Mutations in a minibinder against a Branchiostoma calmodulin-like protein

The starting design was a 72-residue minibinder with three helices, its second helix lying across a largely helical, methionine-rich surface of a calmodulin-like protein from Branchiostoma. All structures and binding effects described here were predicted by computation, and none was measured.

Target sequence: MAGQLTDAQIAKMREQFVTFSQDGSGKVTADQMIQVYGALGIALSEEQKQEIRKAVLAVDPSGGPISADDYLARMQMTDSAMAAFKMFDKDNSGYIDKNEIIQGMAQLGMQVTEEEAEEMLQEADTDGDGRINYEEFAKTFQ

Starting binder: SEVEELVEKIVEEIKKYVEKKMKELSDEELEALMIFLFMAKMWGKSKRLSPEARKALVERVKKEFEEFVKNR

This is the structural model for those sequences.
């Protein structure tokens, strides 16, 4: 979602935080954030609106309001999580398997046994296919 | 539980570090920190590992994070 915004759209978003904050604080609620995207000309699906609400709650469990910097930092964490997923998913299958966990950890200088990698998969793998897709991986950051 | 509390503490410490240092961290550094978060949560939640094994793995993640911070 936010990883698809251009630098120009991000600059405009920062301006709109001031506009929609109403008191000049530069902090917005999740509902106001949806209005900010509308001001950027971006139509949001219900799924995208829910993603925004989750991002706001991740910053402030009371539901806001939050600053543009806090929102953008959370969105960059989401983008970095996708990049981390892609580091593991070397064959671009859309899934991470046991061998990819071992290989990815080795790149970080951490040797992980097959049993240890299996334990990571067992906990994250909600559909029981022996692999982790991005949705399952991303739940760790919510 | 002791393991659950340890996981929560480590995850919070990593999240706060990322939020504080976001503009100073490279893409590769951010990726590593996301991987530390994933490791801590998945190993900490394991139903099949003993509490001692879970704690040891989560402590390993904590040490890797501390080394990451120290070596920046």
């Amino acid at each position: 979602m936010a990883g698809q915004l251009t630098d120009a759209q991000i600059a405009k978003m920062r301006e709109q935080f001031v506009t929609f904050s109403q008191d000049g604080s530069g902090k917005v609620t999740a509902d106001q954030m949806i209005q900010v995207y509308g001001a950027l000309g971006i139509a949001l699906s219900e799924e995208q609106k829910q993603e925004i609400r989750k991002a706001v709650l991740a910053v402030d469990p009371s539901g806001g309001p939050i600053s543009a910097d806090d929102y953008l930092a959370r969105m960059q964490m989401t983008d970095s999580a996708m990049a981390a997923f892609k580091m593991f998913d070397k064959d671009n299958s859309g899934y991470i398997d046991k061998n990819e966990i071992i290989q990815g950890m080795a790149q970080l200088g951490m040797q992980v046994t097959e049993e240890e990698a299996e334990e990571m998969l067992q906990e994250a793998d909600t559909d029981g296919d022996g692999r982790i897709n991005y949705e399952e991986f991303a739940k760790t950051f919510q | 539980s002791e393991v659950e509390e340890l996981v929560e503490k480590i995850v919070e410490e990593i999240k706060k570090y990322v939020e504080k240092k976001m503009k100073e961290l490279s893409d590769e550094e951010l990726e590593a920190l996301m991987i530390f978060l994933f490791m801590a949560k998945m190993w900490g939640k394991s139903k099949r590992l003993s509490p001692e094994a879970r704690k040891a793995l989560v402590e390993r993640v904590k040490k890797e994070f501390e080394e990451f911070v120290k070596n920046r």

On helix 2, the binder's Met34, Ile35, Phe38, Met39, Met42 and Trp43 met a nonpolar stretch of the target running from Met77 and Phe141 across Phe88 and Met105 to Met120. The following loop and helix 3 faced an acidic edge, where binder Arg48 paired with target Glu119 and binder Arg60 with target Glu116.

The M39A mutant was predicted to bind more tightly, and it became the working design. Binder Met39 had rested against target Met105, Met110 and Met120, whereas alanine only grazed Met105 and Met120. Meanwhile, binder Phe36 reached target Leu108, and binder Trp43 and Val61 reached target Met110. Removing a bulky side chain may have let its neighbours settle closer.

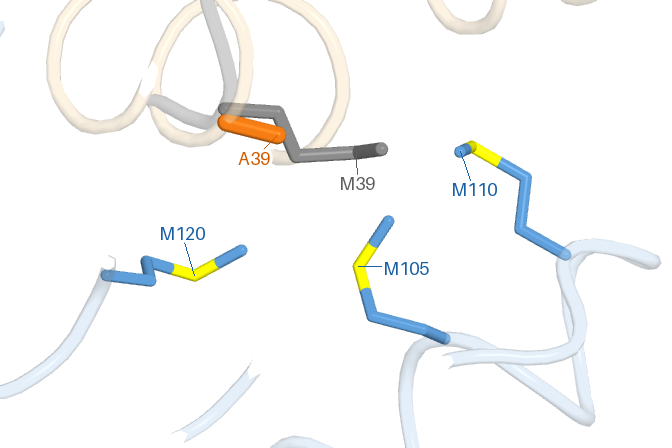
M39A beside target Met105, Met110 and Met120, with the old side chain gray, the new one orange and target residues blue. These views use one predicted model apiece and draw its polar contacts as dashes; the text goes by what most predictions agree on, which may be fewer bonds.

With F38H+K47R, predicted affinity fell below that of the working design. Histidine hydrogen-bonded to target Thr140 but lost the phenylalanine's contact with Ala124. In the binder's loop, Arg47 kept the backbone hydrogen bond to target Glu123 and added a salt bridge. These polar gains perhaps failed to repay putting a more polar ring in a greasy pocket.

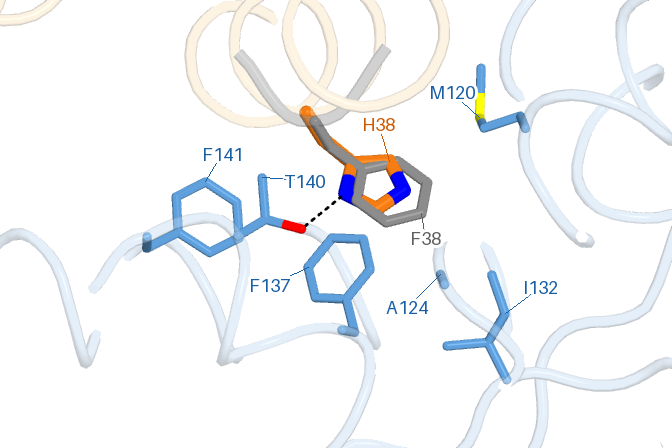
F38H among target Met120, Ala124, Phe137 and Thr140.

The predicted effect of M22N+I35K+S46R+R48W on target engagement was a large reduction. No reliable pose emerged, so only the old contacts offered clues. Binder Ile35 had nestled among target Ala84, Met87, Phe88, Met105 and Leu108, an unlikely home for a charge, while binder Ser46 and Arg48 had both bonded to target Glu119.

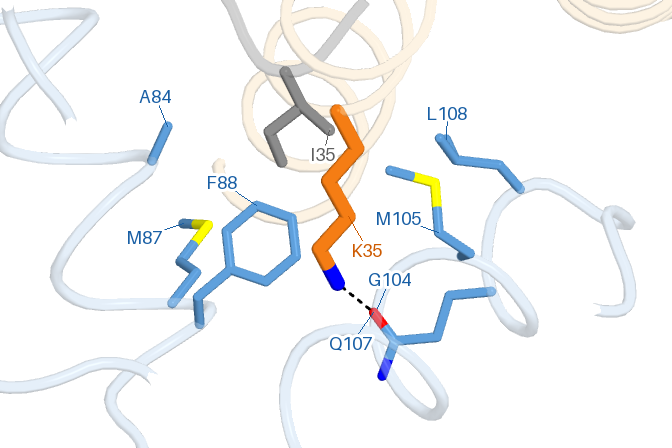
I35K with target Ala84, Met87, Phe88, Met105 and Leu108.

F38Y+L57F+R60Y+E64Y was predicted to make the binder far less potent, and the complex could not be modelled with confidence. Three aromatic rings on helix 3 may have crowded the surface around target Met110 and Glu116, and the binder's Arg60 salt bridge was no longer possible. Its Tyr38 also brought a hydroxyl to a mostly nonpolar pocket.

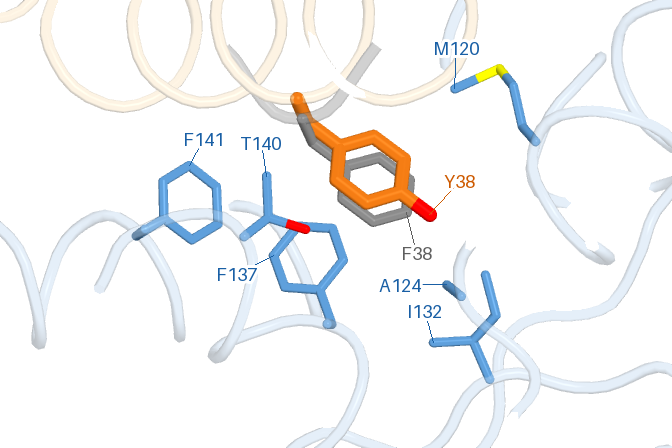
F38Y with target Met120, Ala124, Phe137 and Thr140.

The predicted effect of L37M+F38P was much weaker binding. Methionine kept the leucine's contact with target Phe141, but proline lay against target Phe137, Thr140 and Phe141 without reaching Met120 or Ala124. Proline also lacks the amide hydrogen that a helix needs, so it may have distorted helix 2.

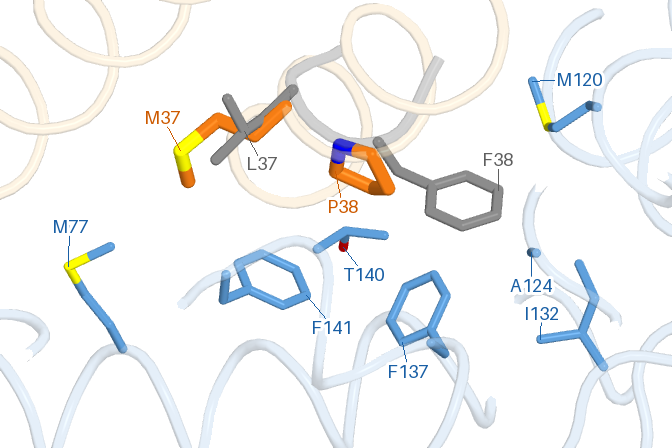
F38P and L37M near target Met120, Phe137, Thr140 and Phe141.

For A32G+L57R, modelled binding deteriorated. Glycine, like the alanine, just brushed target Leu108. Binder Arg57 stayed against target Glu116 and formed a salt bridge with Glu119, but binder Ser46 lost its hydrogen bond to that glutamate and Arg48 its packing there. The new arginine may have competed for a partner already in use.

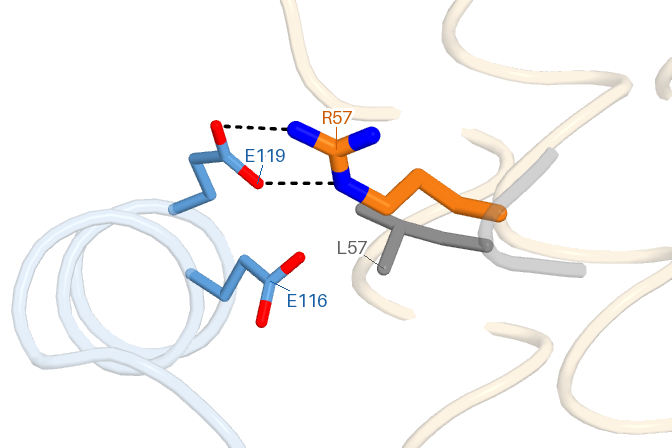
L57R beside target Glu116 and Glu119.

F38T brought a decline in computed affinity. Threonine still touched target Phe137 and Thr140 but fell short of Met120 and Ala124, and binder Met42 and Lys47 lost their contacts with target Glu123. As a lone mutation, it gave direct evidence that this pocket preferred phenylalanine, presumably because the ring filled it.

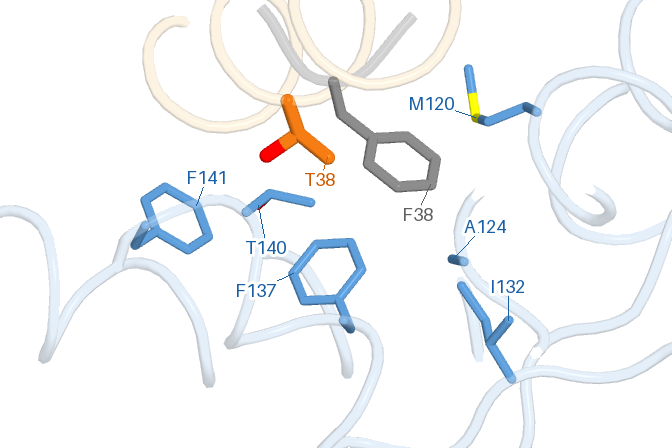
F38T among target Met120, Ala124, Phe137 and Thr140.

Modelled target engagement improved with D27K+E64K, and both mutations entered the working design. Binder Glu64 had simply leaned on target Met110; lysine also lay against Gly109 and hydrogen-bonded to its backbone. Binder Lys27 skimmed target Ala83, where aspartate had made no lasting contact. Either charge reversal could have suited this acidic target, and their contributions could not be separated.

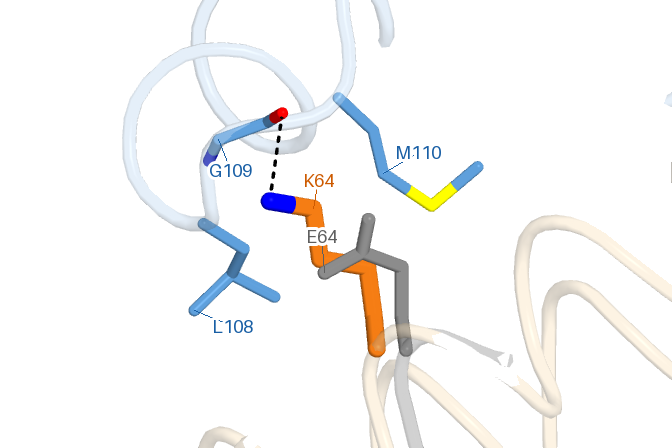
E64K beside target Leu108, Gly109 and Met110.

L30M+A39E+R48Q+R60A was expected to leave the binder far less potent, and no dependable pose was found. It placed a carboxylate at binder position 39, facing target Met105 and Met120, and removed the arginines that had paired with target Glu119 and Glu116. Any of these could have been costly.

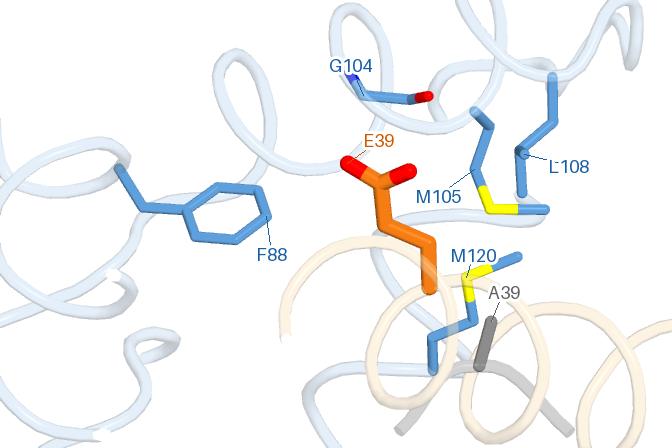
A39E with target Phe88, Met105, Leu108 and Met120.

E31G+K64E left predicted binding about as strong as before, and the working design stayed as it was. Binder Glu31 had lain against target Ala83, while glycine lightly touched Ser80, Ala83, Ala84 and Met87. Restoring binder Glu64 gave up the hydrogen bond to target Gly109. Either that bond mattered little, or the two mutations offset each other.

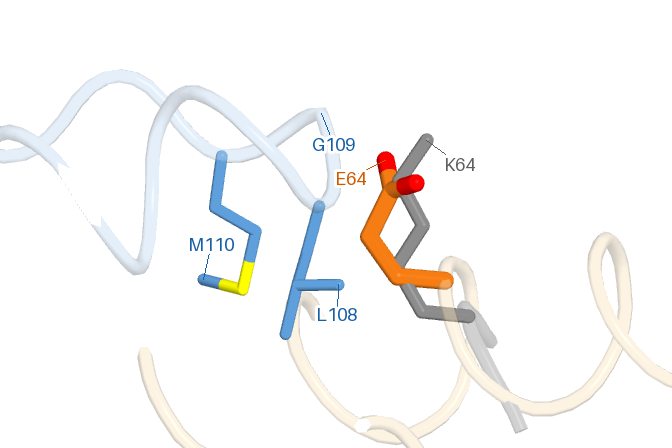
K64E beside target Leu108, Gly109 and Met110.

With F36Y+K41F+L57K+R60Q, binding was predicted to deteriorate sharply. Binder Tyr36 kept the contact with target Leu108, but Phe41 could not make the lysine's hydrogen bond to the target's Thr140 backbone. Binder Gln60 lost the arginine's bonds to target Gln111 and Glu116, and binder Trp43 lost its bond to the Glu116 backbone. A new salt bridge from binder Lys57 to Glu116 apparently did not compensate.

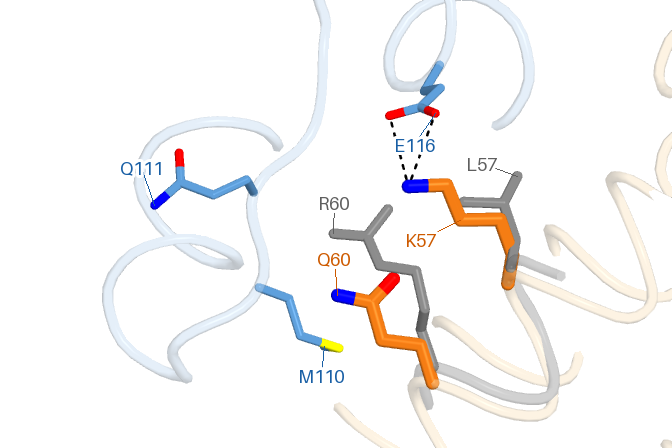
R60Q and L57K near target Met110, Gln111 and Glu116.

Predicted affinity dropped steeply for K15L+A32L+K41N+K45Y, which gave no trustworthy pose. Binder Lys15 had rested on target Met77, and binder Ala32 and Lys45 had only grazed target Leu108 and Glu123, respectively. Shortening binder Lys41 may have broken its bond to target Thr140, but the old contacts could not settle the cause.

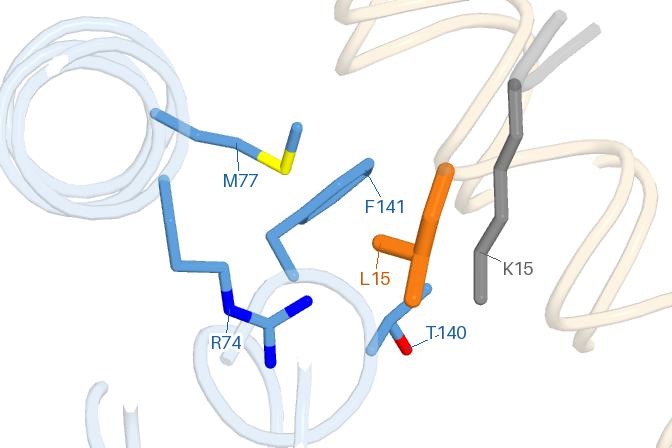
K15L with target Arg74, Met77, Thr140 and Phe141.

Target engagement by M34Y was predicted to be comparable to that of the working design, and the mutant was set aside. Tyrosine met the same target residues as methionine, namely Met77, Ser80, Ala81 and Phe141, suggesting room for either a flexible chain or a ring.

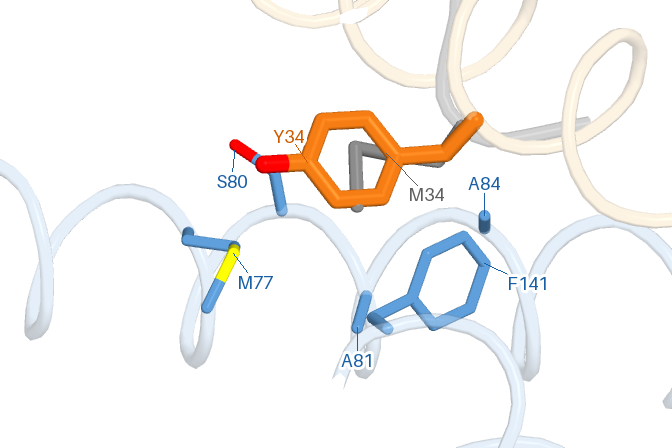
M34Y among target Met77, Ser80, Ala81 and Phe141.

L30R+E31G+M34Y+K45G was predicted to make the binder more potent, and all four mutations were carried forward. Binder Leu30 had leaned on target Gln76, whereas arginine formed a salt bridge with Asp79 and a hydrogen bond to Ser80. Binder Tyr34 kept the methionine's partners, and both glycines made only glancing contact. Since M34Y alone and E31G in a pair had changed little, Arg30 was a plausible source of the gain, though it was never tested alone.

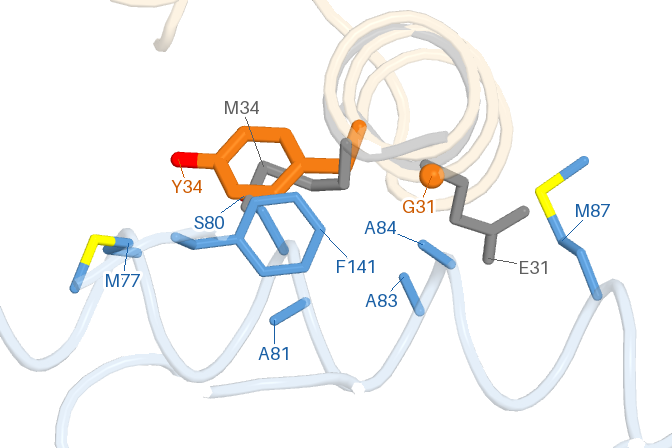
M34Y and E31G near target Met77, Ser80, Ala83, Ala84 and Phe141.

G31A was expected to make binding neither stronger nor weaker, and the working design kept its glycine. The added methyl group turned a light touch into packing against target Ala83 and Ala84, seemingly too small a change to matter.

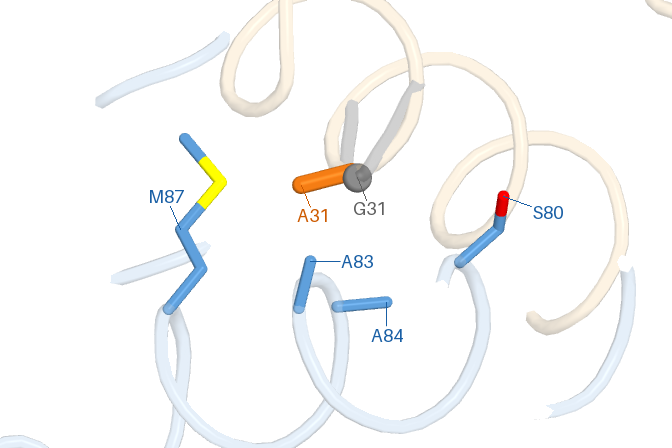
G31A beside target Ser80, Ala83, Ala84 and Met87.

For A32K, computed binding stayed about the same, and the mutation was not adopted. Lysine kept the alanine's contact with target Leu108 and extended to Met87, while binder Arg48 lost a salt bridge to target Glu123. This position perhaps lay near enough to the rim for the charge to stay in water.

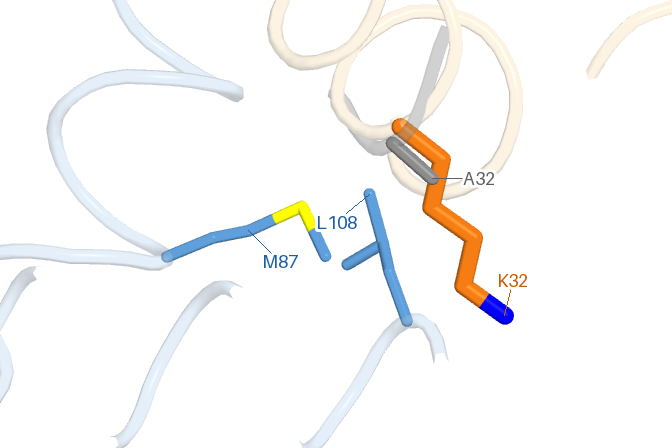
A32K beside target Met87 and Leu108.

G31T+I35D+F38W+R60E caused a large decline in computed affinity. Binder Thr31 lay against target Ala84 and Met87, and Trp38 reached target Phe88 and Ile132 while losing Ala124. Binder Asp35 put a charge in the nonpolar pocket and lost target Met105, and binder Glu60 gave up the bonds to target Gln111 and Glu116. The acidic substitutions looked most damaging, so tryptophan itself could not be judged.

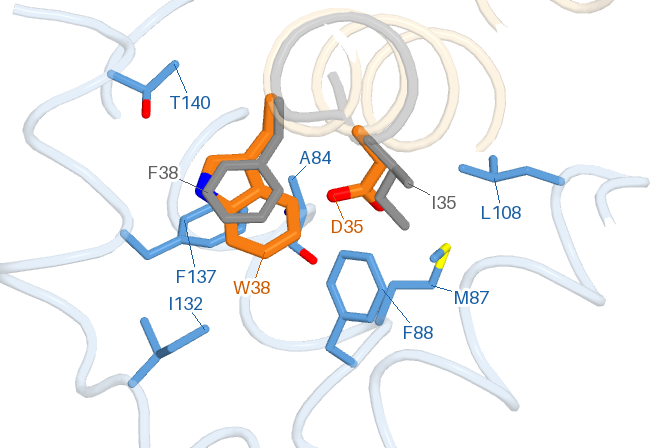
F38W and I35D among target Ala84, Met87, Phe88, Ile132 and Phe137.

The best design overall was D27K+L30R+E31G+M34Y+M39A+K45G+E64K. It had a confidently modelled interface and was predicted to bind far better than the starting design.

Final binder: SEVEELVEKIVEEIKKYVEKKMKELSKEERGALYIFLFAAKMWGGSKRLSPEARKALVERVKKKFEEFVKNR

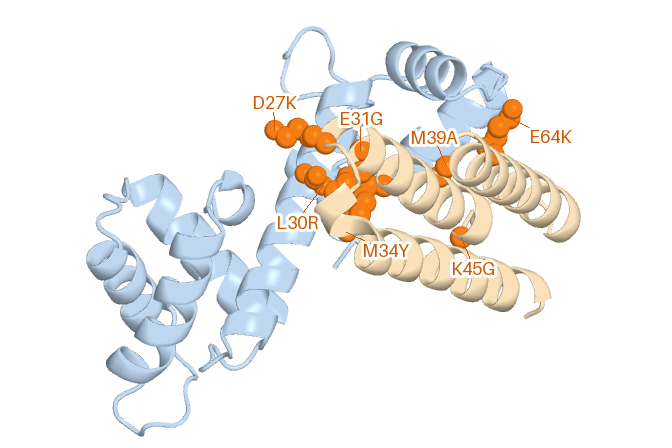
The final complex, with the target pale blue, the binder pale orange and side chains that differ from the start shown as orange spheres.

For this target, the predictions favored a nonpolar face on binder helix 2. Ile35 occupied the pocket around target Phe88 and Met105, Phe38 spanned target Met120 to Phe141, and Met42 and Trp43 covered the surface around target Met120. Binder position 39 did better with alanine than methionine, position 34 accepted methionine or tyrosine, and positions 31 and 32 tolerated some variation.

Around that core, the favored designs carried basic side chains: binder Arg30, Arg48 and Arg60 opposite target Asp79, Glu119 and Glu116, respectively, and Lys41 at the target's Thr140 backbone. The predictions argued against shrinking Phe38 and, less directly because those mutations came in groups, against charges at binder positions 35 and 39, proline within helix 2, and replacing Lys41, Arg48 or Arg60. Mutants that added a salt bridge at binder position 47 or 57 still fared worse, so a new ion pair was no guarantee of better predicted binding.